The target is a cutinase from Pezizomycotina: MRVSIATLTILSFAHTLSAAPAVIEARATRNDLASGACKPYTLIFARGTLEPAGNLGSIGTPLVEALARVLPGGAGALAVQGVNYDADMQGAIRGGDPAGSRAMAALVNRACAKTKIILGGYSQGAQLVHNAVALLSAAEAKKIDAVVMFGDPKNGKALGKGVGPRSRTFCNAADVICKGRFQITAAHKTYANDCPKAASFIRSIVV

The starting binder is a 79-residue minibinder: MTEEEKAEAEKERLWRLVARLLDKLYAIYQRQLKELGEGSKAEREKILAKHKKEDEAVDAKYKKIFETIHRKFKELGVI

Here is the predicted structure of the unmutated complex.
Amino acid sequence: MRVSIATLTILSFAHTLSAAPAVIEARATRNDLASGACKPYTLIFARGTLEPAGNLGSIGTPLVEALARVLPGGAGALAVQGVNYDADMQGAIRGGDPAGSRAMAALVNRACAKTKIILGGYSQGAQLVHNAVALLSAAEAKKIDAVVMFGDPKNGKALGKGVGPRSRTFCNAADVICKGRFQITAAHKTYANDCPKAASFIRSIVV
Amino acid sequence: MTEEEKAEAEKERLWRLVARLLDKLYAIYQRQLKELGEGSKAEREKILAKHKKEDEAVDAKYKKIFETIHRKFKELGVI
Repeated sequence: MRVSIATLTILSFAHTLSAAPAVIEARATRNDLASGACKPYTLIFARGTLEPAGNLGSIGTPLVEALARVLPGGAGALAVQGVNYDADMQGAIRGGDPAGSRAMAALVNRACAKTKIILGGYSQGAQLVHNAVALLSAAEAKKIDAVVMFGDPKNGKALGKGVGPRSRTFCNAADVICKGRFQITAAHKTYANDCPKAASFIRSIVV
Repeated sequence: MTEEEKAEAEKERLWRLVARLLDKLYAIYQRQLKELGEGSKAEREKILAKHKKEDEAVDAKYKKIFETIHRKFKELGVI
């Protein structure tokens, strides 16, 4: 075999084996606020029902990456906190897990005074966003600078407390979850594709 | 009935059960939001503590039912 071919094979094999699985799993769970981080921007994100691995899930992780590309200071300026909750079917049917909703509201109040607070949620995680705003007082809800929701079972319901004008919901036309029907289809599973648009919207509000 | 017809009938039965549970459990949530209302911070904190205890009791009451529904939906390929 030629030297250049053998060198490429060795490098590709080493990079593939040593990094990808561990890096992906570590990024899927983020607890920056729990660890005391105080950065210019903070994302608090709730994953969807039955999403495995990590507190960010399949939509929170690409959203963090998209935000890091568009926010001043990049990833170093962004604290990321996933909501630690069970994300089970019982919570979804209840209109969003009550303990998870209280946890999200508490995280808004835990964020430091100088940070711009971004709330996000996918599926049941979007229900938690609605519930957290409802649990916060009007004064506390003013701390929220931007909101993005994906596949929202409460699509069309106002957030209230003055938060609505700073929010955007991504709902595919064929996603019946956004029409209040609790049936998961392919249209409910593609919202990672909207993360660049969501990040651009957030930038337009908080920068 | 064919096996496909039996599976669809079971999915429909389970979705009807979910709809009934949704009405009951969501009504509790809506009442809790009305009770939280516009009170002082101290009044709201008392109400939230009461609701947290109620939520824990509701979760315990329905845990086995939802575990059964989850398992059946998984067996039927719904989730």

The binder lays two helices across a mostly helical site. The target offers nonpolar surface at M89, I93, A134 and L135, positive charge at R94 and R102, and loop residues including L50, F182 and Q183. None of these binders has been made or assayed, so all structures and binding effects are predictions. Every mutation is in the binder and is applied to the running best, initially the starting sequence.

## Design 1: L21I

Computationally, the binder carrying L21I binds less favorably than the running best. L21, in the first helix, only grazes target I93. Isoleucine branches closer to the backbone and may suit the helix less well, but this design cannot be placed reliably on the target, so the cause is uncertain.

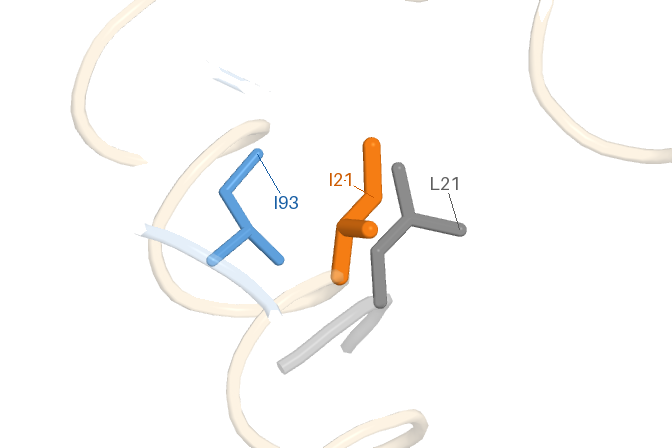
L21I beside target I93, with the old side chain in gray, the new one in orange and the target in blue. Throughout, dashed lines are the polar contacts of just the one model drawn; only those that persist from model to model count as bonds in the text.

## Design 2: Y26E

With Y26E, predicted affinity for the target rises sharply. Y26, in the first helix, brushes target R94, G95 and K154, whereas E26 lightly touches target K157, and the binder shifts position. A negative charge plausibly suits these basic surroundings, although so faint a contact does not by itself explain the gain. Y26E is carried forward.

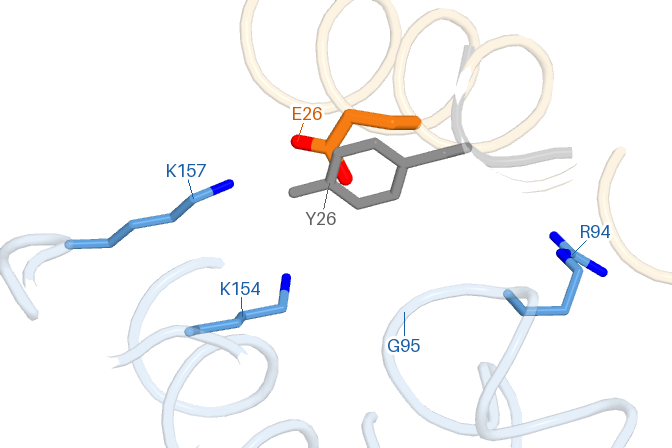
Y26E with target R94, G95, K154 and K157.

## Design 3: L25F

The takeaway for L25F is that modelled binding improves. Both side chains rest against target I93 and R94 from the first helix. The larger, flat ring probably covers more of the isoleucine and of the arginine's long side chain. L25F joins Y26E in the running best.

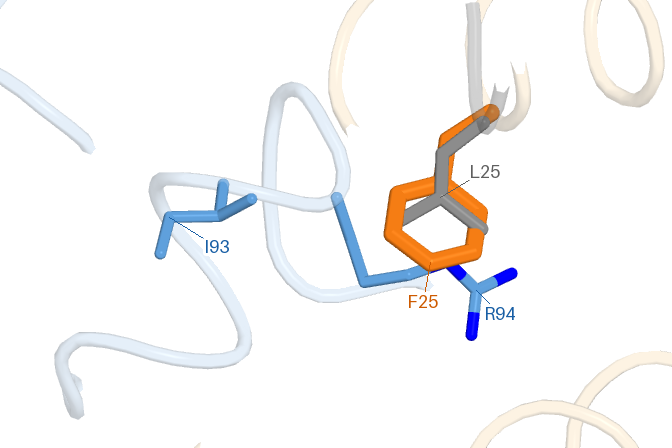
L25F with target I93 and R94.

## Design 4: F66Y

F66Y yields a binder predicted to grip the target about as firmly as the running best. Either ring, in the second helix, lies against target Q90, I93 and R94. Elsewhere, binder D59 loses its hydrogen bond to target Q90, and binder H70 leaves target L50. The added hydroxyl brings no net benefit, and F66 stays.

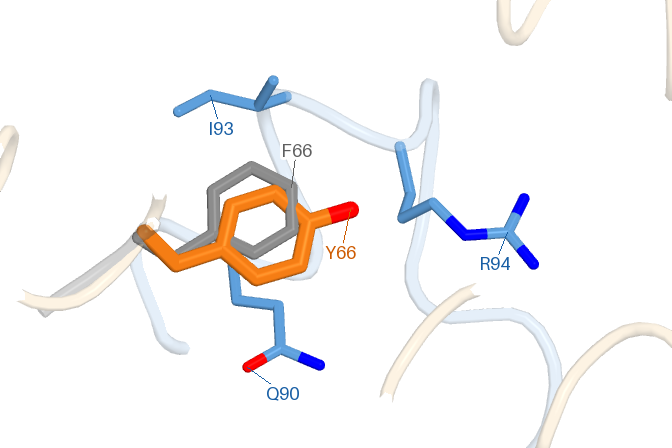
F66Y with target Q90, I93 and R94.

## Design 5: H70K

In the calculations, the binder carrying H70K binds comparably to the running best. H70, late in the second helix, sits against target L50, while lysine only skims target M89. The histidine contact therefore seems to contribute little. The mutation is not kept.

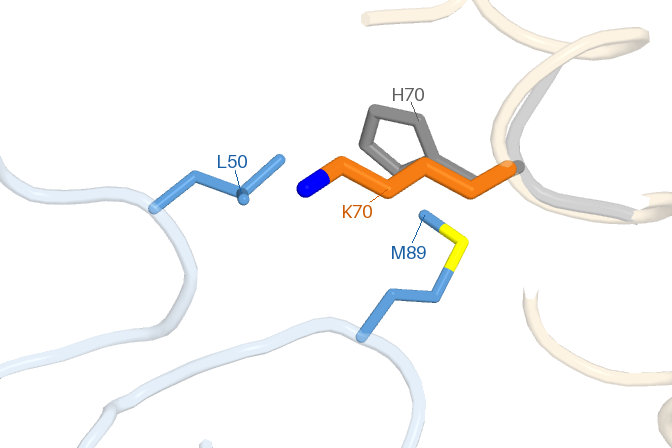
H70K with target L50 and M89.

## Design 6: D55W

With D55W, affinity is expected to fall steeply. D55, in the second helix, forms salt bridges with target R94 and R102 and touches P98. Tryptophan lies against R94 and P98 but cannot pair with either charge. Binder V58 and H70 also lose their contacts, and a new salt bridge from binder E12 to target R181 does not compensate. Lost charge, compounded by bulk, is the likely cause. D55 stays.

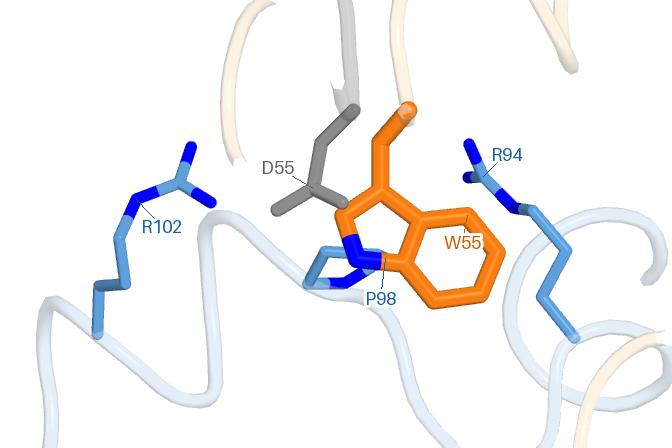
D55W with target R94, P98 and R102.

## Design 7: V58L

For V58L, the upshot is that predicted binding holds steady. Valine and leucine both meet target R94 from the second helix, and the extra carbon finds no new partner. The running best keeps V58.

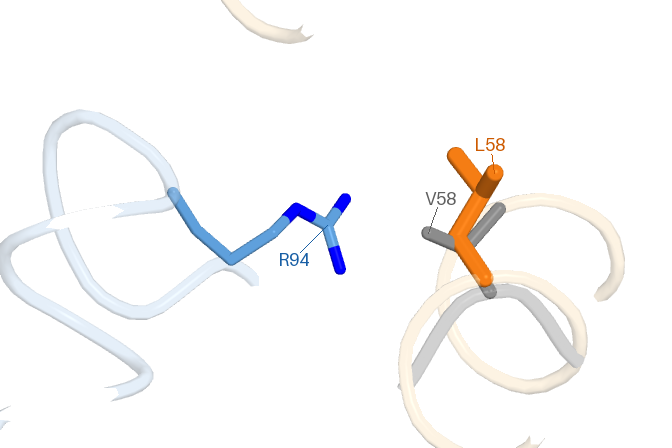
V58L with target R94.

## Design 8: D55T

D55T gives a binder computed to hold the target less firmly than the running best. Threonine preserves the contact with target P98 but loses the salt bridges to R94 and R102. Because it is close to aspartate in size, the result points to charge as the feature that matters. D55 is retained.

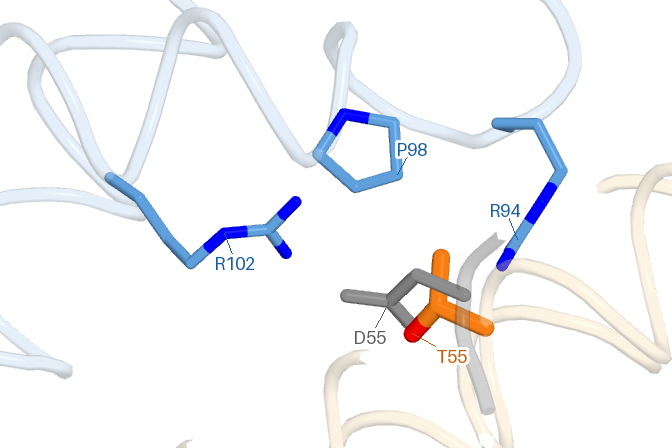
D55T with target R94, P98 and R102.

## Design 9: R44L

Computationally, the R44L binder compares unfavorably with the running best. R44, in the second helix, donates a hydrogen bond to the backbone of target L135 and leans on S137. Leucine is shorter, has no side-chain donor and makes no lasting contact with the target, which probably explains the decline. R44 stays.

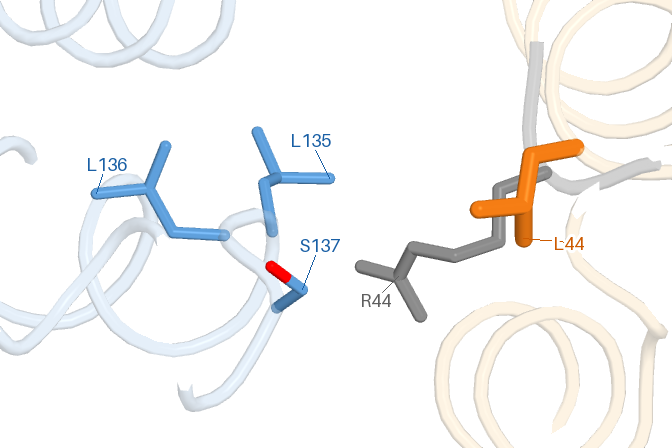
R44L with target L135, L136 and S137.

## Design 10: D59A

With D59A, affinity is predicted to stay about level. D59, in the second helix, hydrogen-bonds to target Q90 and forms a salt bridge with R94, while alanine scarcely reaches either. Binder D55 gains a backbone hydrogen bond to R94, which may offset the loss. The mutation is not carried forward.

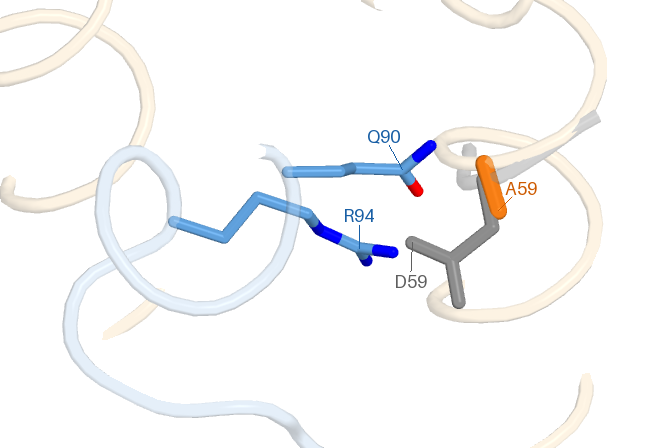
D59A with target Q90 and R94.

## Design 11: I79Y

The result for I79Y is that computed binding changes little. At the binder's C-terminus, isoleucine contacts target M89, and tyrosine reaches both M89 and L50. Binder F73 meanwhile loses its hold on M89, so the ring may simply trade one contact for another. I79 stays.

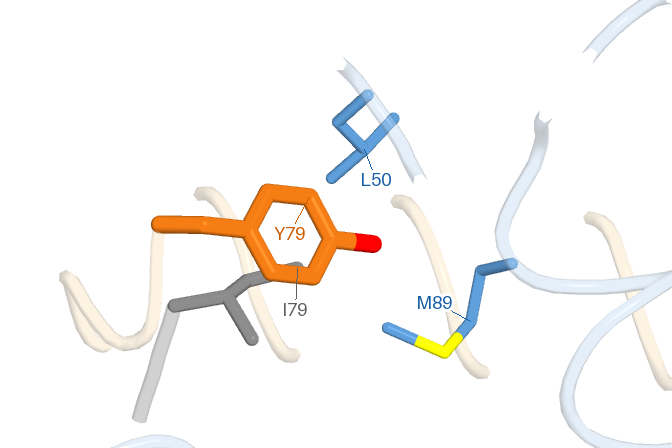
I79Y with target L50 and M89.

## Design 12: Y29F

Y29F yields a binder predicted to grip the target more firmly than the running best. Y29, in the first helix, touches target N131 and hydrogen-bonds to it. Phenylalanine gives up that bond but nestles against N131, A134 and L135, suggesting that a plain ring better fits this largely nonpolar patch.

Elsewhere, binder E12 gains a salt bridge with target R181, and binder W15 gains contact with R181 and a hydrogen bond to the target F182 backbone. Binder V18 leaves target I93, and binder D59 loses its hydrogen bond to target Q90. The benefit may thus not be wholly local. Y29F is carried forward.

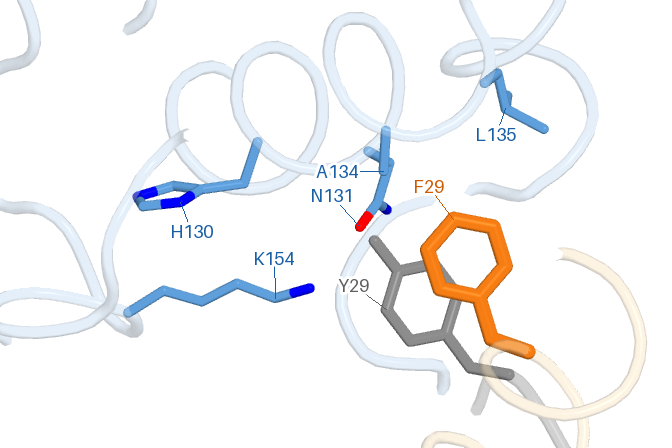
Y29F with target H130, N131, A134, L135 and K154.

## Design 13: E12T

As modelled, the binder carrying E12T binds on a par with the running best. Threonine, early in the first helix, gives up the salt bridge to target R181 and has no stable contact in its place. That charge pair appears dispensable, perhaps because water competes for it. E12 stays.

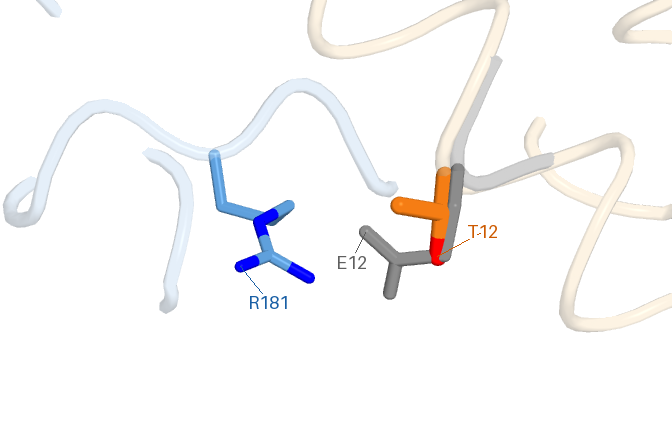
E12T with target R181.

## Design 14: K52L

With K52L, affinity is expected to remain much the same. K52, in the second helix, lies alongside target R102, which leucine hardly reaches, and binder V78 gains contact with target F182. Relief of like-charge repulsion may balance the lost packing. The mutation is not kept.

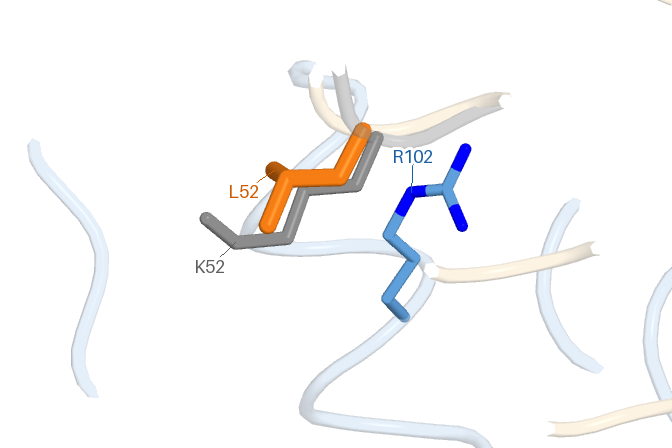
K52L with target R102.

## Design 15: V58I

The takeaway for V58I is that modelled binding is essentially unchanged. Isoleucine sits against target R94 just as valine and leucine do, so this position seems indifferent to the exact aliphatic shape. V58 stays.

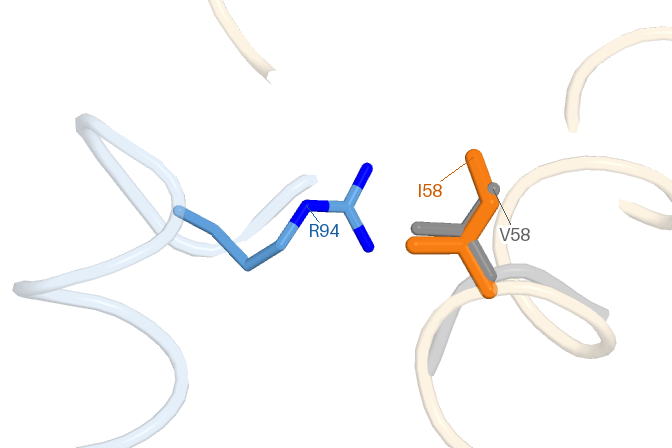
V58I with target R94.

## Design 16: L33Y

L33Y produces a binder with a weaker predicted grip than the running best. L33, in the first helix, covers target A134 and L135, while tyrosine keeps A134 but exchanges L135 for K161. Binder F29 also loses L135, and binder W15 loses its R181 contact and F182 hydrogen bond, although binder E38 now meets target A138. The larger, more polar ring probably unsettles the helix's fit. L33 is retained.

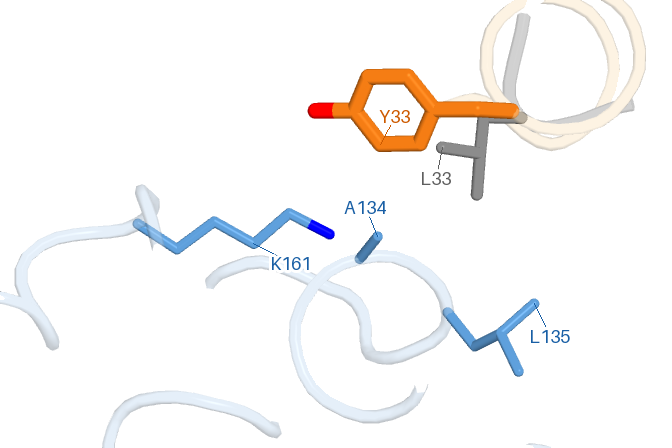
L33Y with target A134, L135 and K161.

## The overall best and what the target favors

The best design carries L25F+Y26E+Y29F and is predicted to bind far better than the start, with a confidently modelled interface: MTEEEKAEAEKERLWRLVARLLDKFEAIFQRQLKELGEGSKAEREKILAKHKKEDEAVDAKYKKIFETIHRKFKELGVI

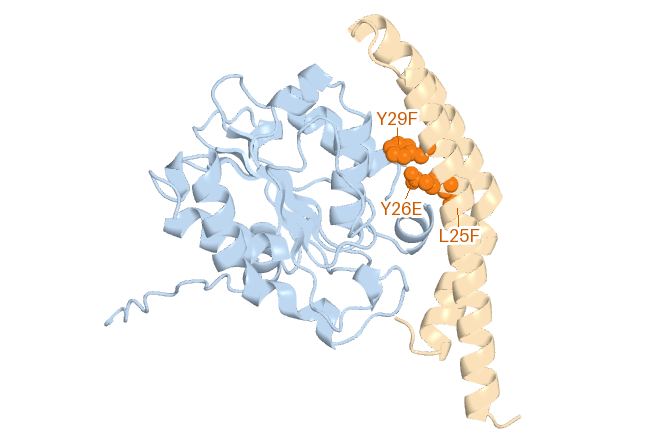
The whole final complex, with the target in pale blue, the binder in pale orange and the L25F+Y26E+Y29F side chains as orange spheres.

On the binder's first helix, the predictions favor phenylalanine at 25 against target I93 and R94, and phenylalanine at 29 with leucine at 33 over target A134 and L135. They strongly favor glutamate over tyrosine at 26, near the target's lysines. On the second helix, they favor aspartate at 55 to pair with target R94 and R102, and arginine at 44 to reach the target L135 backbone.

Binder positions 12, 52, 58, 59, 66, 70 and 79 tolerate the substitutions tried, so not every salt bridge or close contact carries equal weight. The predictions argue against isoleucine at 21 (for unclear reasons), tyrosine at 33, leucine at 44 and removal of the charge at 55, especially in exchange for a bulky ring.